# A helical minibinder against holo-[acyl-carrier-protein] synthase

The starting design, an 84-residue minibinder, laid its first and third helices across a largely hydrophobic set of strands in bacterial holo-[acyl-carrier-protein] synthase. Nothing was measured at the bench: all structures and effects on binding were computed predictions.

Target sequence: MIKGIGIDIIEIDRIGQAISKNNGFMDRIFTLNEQRLFEEKNNIMETIAGHFAAKEATAKALGTGIRNMKWKDIEILKDSLGKPYVELHNNAKTLADSMHIEQILISISHNKSNAVAQAIAI

Starting binder sequence: SAAVVAKLLQRIFKAFKEILDLVAQYNPKMAKEFTKKYEAAVAKYNQALKEKDDDKMEAKLEKVKAETLNVVNQLIQAIRKANQ

Here is the predicted structure of the unmutated complex.
Amino acid sequence: MIKGIGIDIIEIDRIGQAISKNNGFMDRIFTLNEQRLFEEKNNIMETIAGHFAAKEATAKALGTGIRNMKWKDIEILKDSLGKPYVELHNNAKTLADSMHIEQILISISHNKSNAVAQAIAI
Amino acid sequence: SAAVVAKLLQRIFKAFKEILDLVAQYNPKMAKEFTKKYEAAVAKYNQALKEKDDDKMEAKLEKVKAETLNVVNQLIQAIRKANQ
């Protein structure tokens, strides 16, 4: 049973602006594991924007957006084959458990200008 | 530019199609309804690509983008309603 879906689109330049304007943006939004993943990709903005879009898409799939949870509660990582996956923590995990969500499927794509992500909660 | 919007729309369509394929496994009637809306958006996209003026093409593609995202929002709401 599909419990929810989300799609989000992020302008990559706006993520770059948020990072430059907000000294704590990276630490507030991304876990240390996510930041290490970005460093392995030389902190290219496409990757960072794609992960942010995936967090937004996941929050939409949970039905509330980011309300009542923190951005770090939705952790976007990659498996050994480079495929993105979601780890939920704290309030996000509690919400998913209450919805009986067994899996969240994530996809991310981008070009030089935009990142698009989708999430499907099953 | 029109080329940038067209490339973005291709990614949105791919994402939307992947969602619809999965919805079809769980709710075929809902998938059929929204597949018709998806196909209508793709048709408008293809029609917009026939515009020879780049500014006019971009404007048409921006309209298709807005309409497509609105249909995605309708699907989100339909899934929520079906789960109530």

The binder's first helix ran from Leu8 and Arg11, near the target's Asn114 and His110, to Tyr26, beside the target's amino terminus. Its third helix followed the target's Ile9, Ile7 and Ile5, and its Asn83 hydrogen-bonded to the target backbone. Each variant was made from, and compared with, the best design so far, called the incumbent.

## Beside the target's amino terminus

The first variant changed isoleucine 79 to methionine, on the third helix, where Ile79 had rested against the target's Ile2 and Ile5. Predicted binding regressed from the incumbent's. No reliable pose emerged, so the new contacts were unknown, but flexible methionine may have fitted less snugly than branched isoleucine.

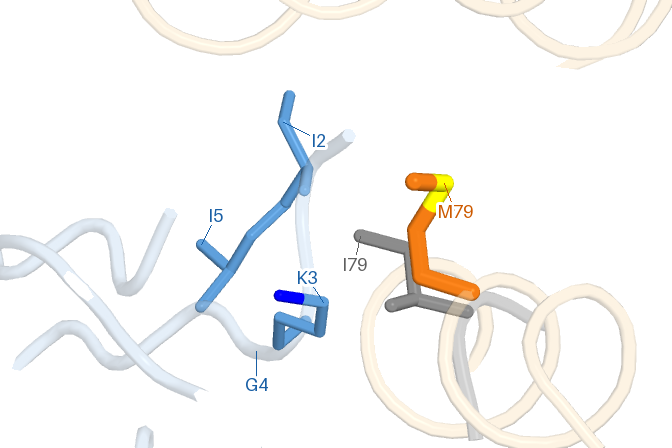
Isoleucine 79 (gray) to methionine (orange), with the target's Ile2, Lys3, Gly4 and Ile5 in blue. In every panel, a dashed line is a polar contact in that particular model; the discussion ignores those that don't recur across predictions.

Changing tyrosine 26 to isoleucine replaced a first-helix ring that lay on the target's Met1 and Ile2. The complex was predicted to be far looser. Its arrangement was uncertain, though a shorter side chain might not have reached those residues.

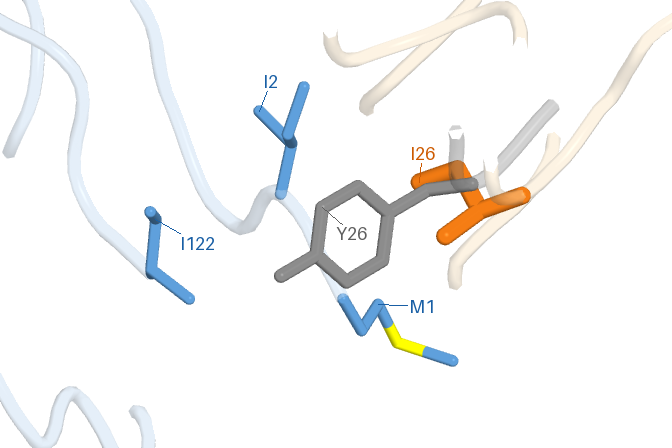
Tyrosine 26 to isoleucine, with the target's Met1, Ile2 and Ile122.

Changing isoleucine 79 to tyrosine put a ring where the binder had met the target's Ile2 and Ile5. Computed affinity moved sharply downward, and the binder could not be placed with confidence. Together with methionine, this suggested a site suited to isoleucine's compact shape.

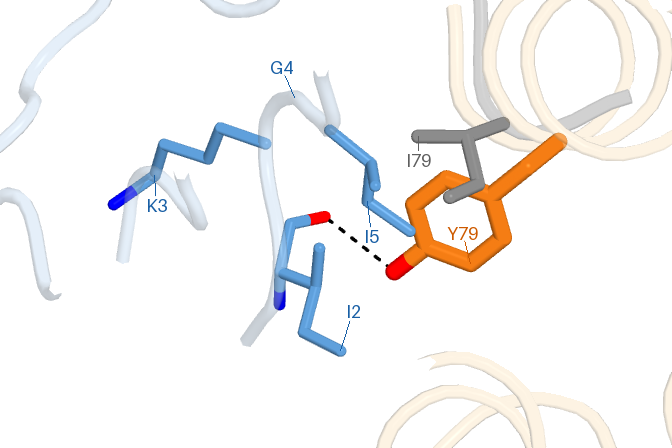
Isoleucine 79 to tyrosine, with the target's Ile2, Lys3, Gly4 and Ile5.

## Along the first helix

The replacement of lysine 7 to tyrosine altered a residue that only grazed the target's Asn111. The prediction was a large regression, with no dependable pose. So faint an original contact did not explain the loss.

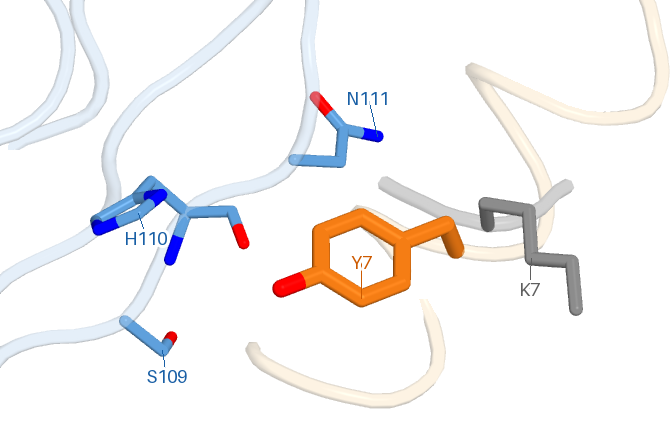
Lysine 7 to tyrosine, with the target's Ser109, His110 and Asn111.

Changing isoleucine 19 to tryptophan enlarged a central binder residue nestled among the target's Ile5, Ile7 and Ile120. The modelled complex was likely looser than the incumbent's. Its geometry was unresolved, but the bulky indole may have crowded this hydrophobic cluster.

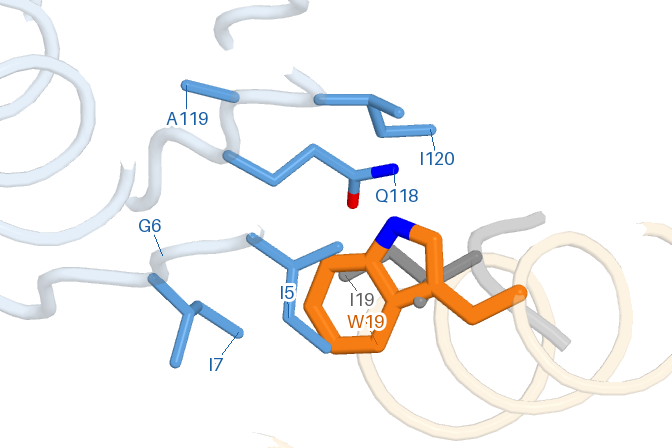
Isoleucine 19 to tryptophan, with target residues including Ile5, Ile7, Gln118 and Ile120.

Changing isoleucine 19 to alanine left only a methyl group in place of the side chain touching those three isoleucines. Predicted affinity fell steeply. No trustworthy pose was available, but alanine plausibly left a hollow, implying that this position needed a side chain of intermediate size.

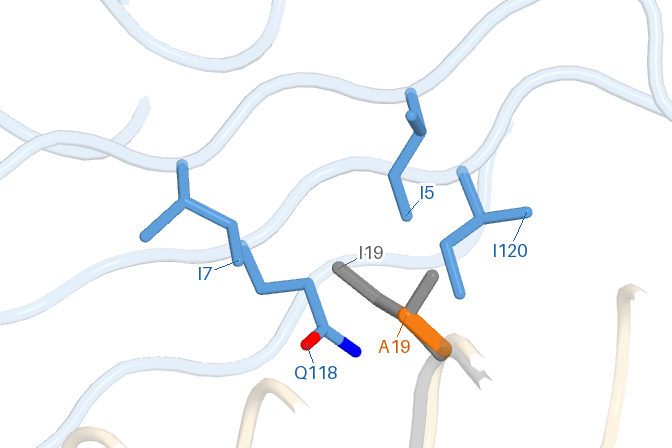
Isoleucine 19 to alanine, with the target's Ile5, Ile7, Gln118 and Ile120.

The next variant changed leucine 8 to tyrosine, where the binder had leaned on the target's Ile9 and Asn114. Computed binding regressed greatly, and the new contacts could not be assigned. A rigid ring may have been unable to occupy leucine's space.

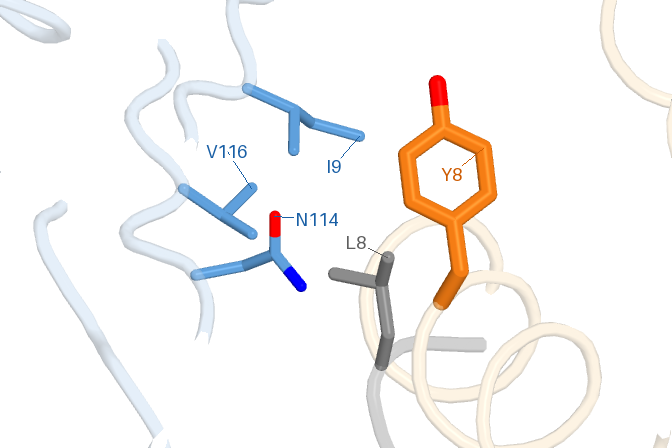
Leucine 8 to tyrosine, with the target's Ile9, Asn114 and Val116.

Changing leucine 8 to phenylalanine offered the same target pair a ring without the hydroxyl. The complex was expected to be looser than the incumbent's, and again lacked a reliable pose. The milder loss suggested that the ring carried one cost and tyrosine's polar tip added another.

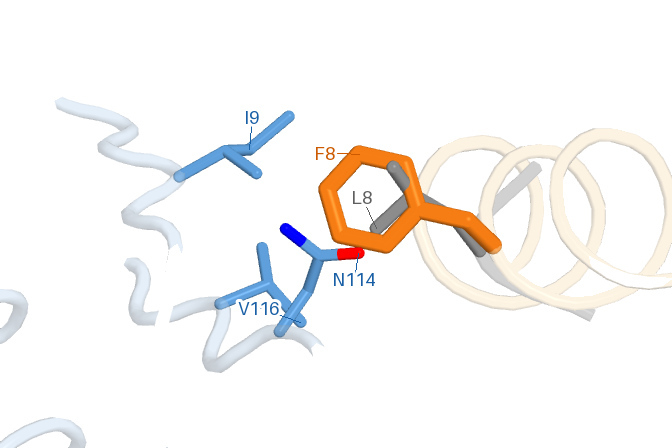
Leucine 8 to phenylalanine, with the target's Ile9, Asn114 and Val116.

## Around the target's Ile5 and Ile2

On the third helix, changing isoleucine 76 to phenylalanine enlarged a side chain touching the target's Ile5. Modelled affinity moved downward. With no settled structure, one could only infer that extra hydrophobic bulk did not suit the spot.

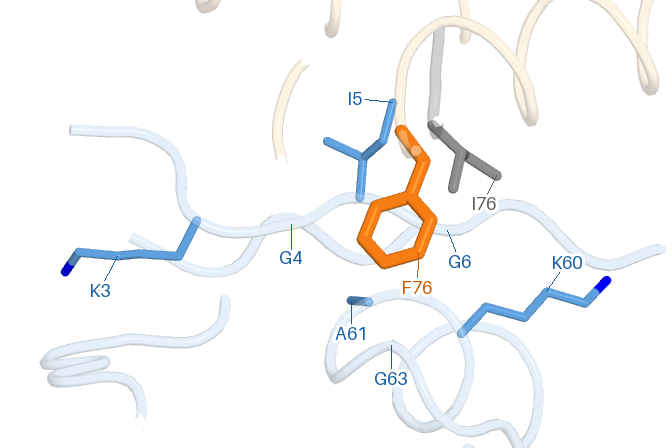
Isoleucine 76 to phenylalanine, with target residues including Gly4, Ile5, Lys60 and Ala61.

Next door, changing leucine 75 to serine made another partner of the target's Ile5 small and polar. A large regression was predicted, and the binder's placement was uncertain. Serine may have both removed hydrophobic packing and weakened the helix, a conformation it favors less than leucine does.

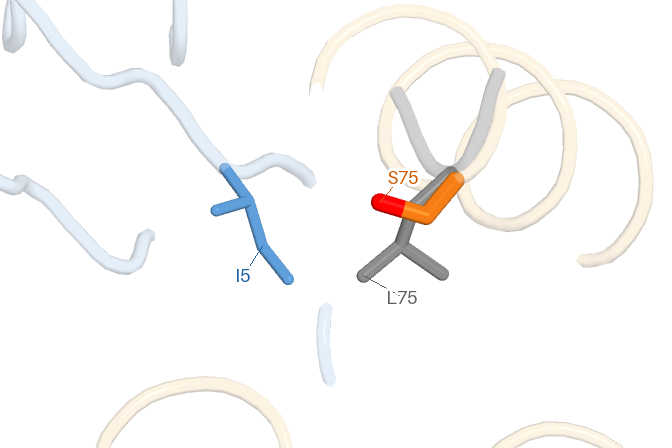
Leucine 75 to serine, with the target's Ile5.

Changing tyrosine 26 to tryptophan widened the binder ring that had covered the target's Met1 and Ile2. The computed complex was likely much looser. No firm pose showed why, but aromatic character alone seemed insufficient.

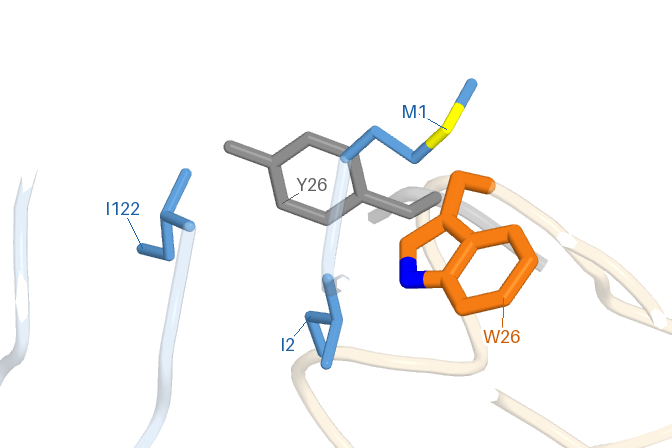
Tyrosine 26 to tryptophan, with the target's Met1, Ile2 and Ile122.

Changing tyrosine 26 to methionine offered those same target residues a flexible chain. Expected affinity dropped sharply, with the contacts again undetermined. Branched, larger aromatic and flexible replacements had all fared badly, suggesting that tyrosine's particular shape, or perhaps its hydroxyl, mattered.

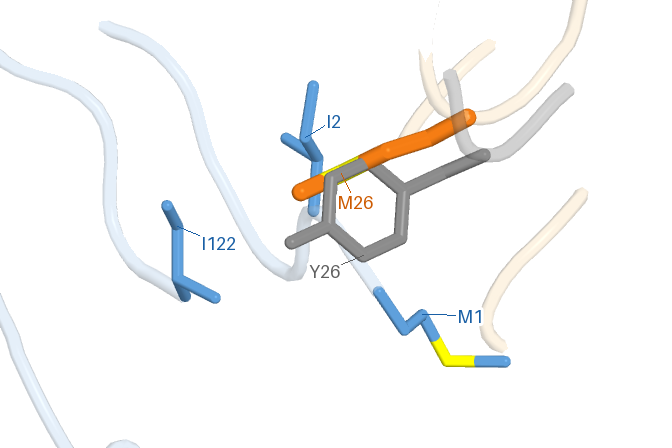
Tyrosine 26 to methionine, with the target's Met1, Ile2 and Ile122.

## Near the target's His110

With the starting design still the incumbent, a variant changed arginine 11 to leucine. The binder's Arg11 had lain against the target's His110 and Asn111 and hydrogen-bonded to the His110 backbone. Predicted binding improved greatly, and this variant became the incumbent.

Leu11 sat against the target's Ser109, His110 and Val116, while the binder's Glu18 gained a hydrogen bond to the target's Ser107. The binder's Ile19, Leu75 and Arg80 lost their packing with the target's Ile7, Ile5 and Gly63, respectively. Leucine probably covered the nonpolar Val116 without the cost of partly burying a flexible, charged side chain, which may have outweighed the lost hydrogen bond.

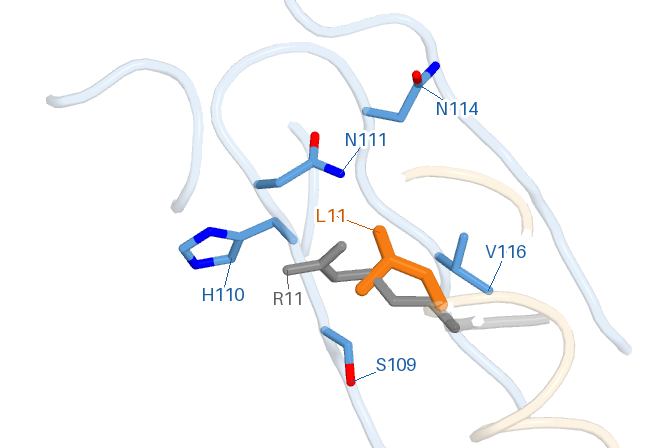
Arginine 11 to leucine, with the target's Ser109, His110, Asn111, Asn114 and Val116.

## The far half of the third helix

With Leu11 carried forward, changing asparagine 83 to aspartate altered a residue that hydrogen-bonded to the backbone of the target's Ile2 and Lys3. The complex was predicted to be looser than the incumbent's. Asp83 touched the target's Met1 and Lys3 but made neither bond. Asparagine's amide can donate hydrogen bonds, whereas charged aspartate only accepts them, which likely explained the loss.

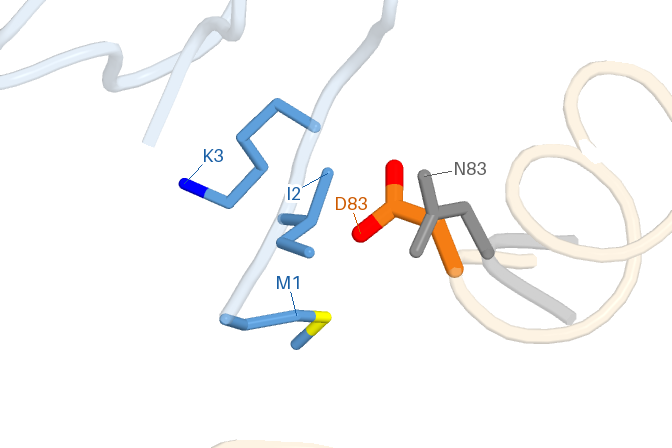
Asparagine 83 to aspartate, with the target's Met1, Ile2 and Lys3.

Changing glutamine 77 to alanine trimmed a binder residue with no lasting target contact. Computed affinity scarcely moved, and the replacement was not kept. Ala77 made no steady contact either, which probably explained the tolerance, although the binder's Leu75 regained its contact with the target's Ile5.

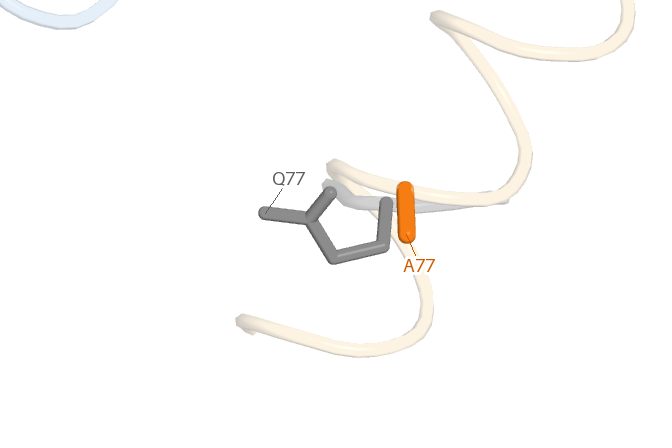
Glutamine 77 to alanine, with no target residue near enough to draw.

Changing isoleucine 76 to aspartate introduced a charge where a hydrophobic side chain had touched the target's Ile5. The prediction was an improvement, and this variant became the incumbent.

Asp76 still touched Ile5 and now hydrogen-bonded to its backbone. The binder's Ala15, Ile19 and Leu75 picked up packing with the target's Gln118, Ile7 and Ile5, respectively. In exchange, the binder lost Glu18's bond to Ser107, Leu22's contact with Ile122 and Asn83's bond to the Lys3 backbone. Since phenylalanine had hurt here, albeit before Leu11 was present, the target strand apparently offered more to a backbone partner than to added bulk. Even a hydrophobic residue has a polar backbone.

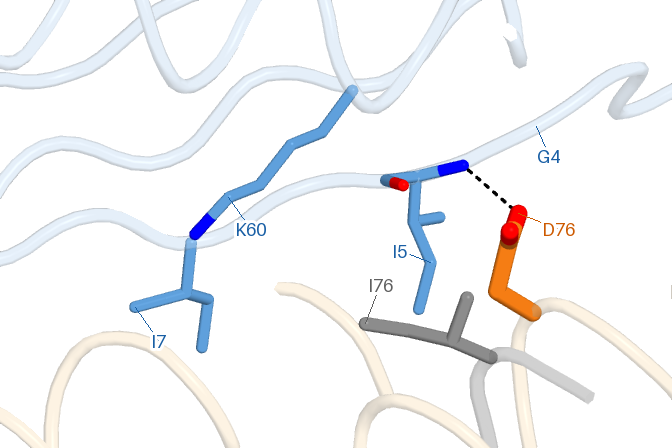
Isoleucine 76 to aspartate, with the target's Gly4, Ile5, Ile7 and Lys60.

## The interface as a whole

The best design combined arginine 11 to leucine with isoleucine 76 to aspartate. Its interface was confidently modelled, and its predicted binding was far better than the starting design's.

Final binder sequence: SAAVVAKLLQLIFKAFKEILDLVAQYNPKMAKEFTKKYEAAVAKYNQALKEKDDDKMEAKLEKVKAETLNVVNQLDQAIRKANQ

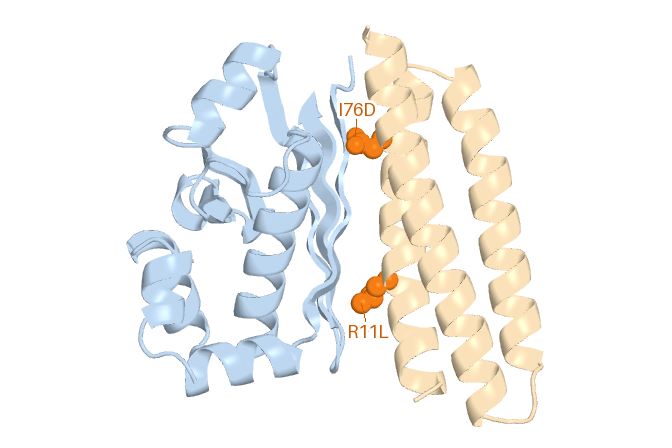
The final complex, with the target pale blue, the binder pale orange, and its Leu11 and Asp76 side chains as orange spheres.

The predictions favored medium-sized aliphatic side chains at binder positions 8, 11, 19, 75 and 79, over the target's isoleucines and Val116, and tyrosine at 26, against the target's Met1 and Ile2. Polar groups were favored where they met the target backbone, with aspartate at 76 and asparagine at 83. The binder's Ile12, Ala15, Leu22, Val23, Leu69 and Val72 added packing, and its Glu18 and Arg80 added hydrogen bonds, but none of these was varied. The predictions argued against aromatic rings at 7, 8, 19, 76 and 79, small residues at 19 and 75, methionine at 79, aspartate at 83, and every replacement tried for Tyr26.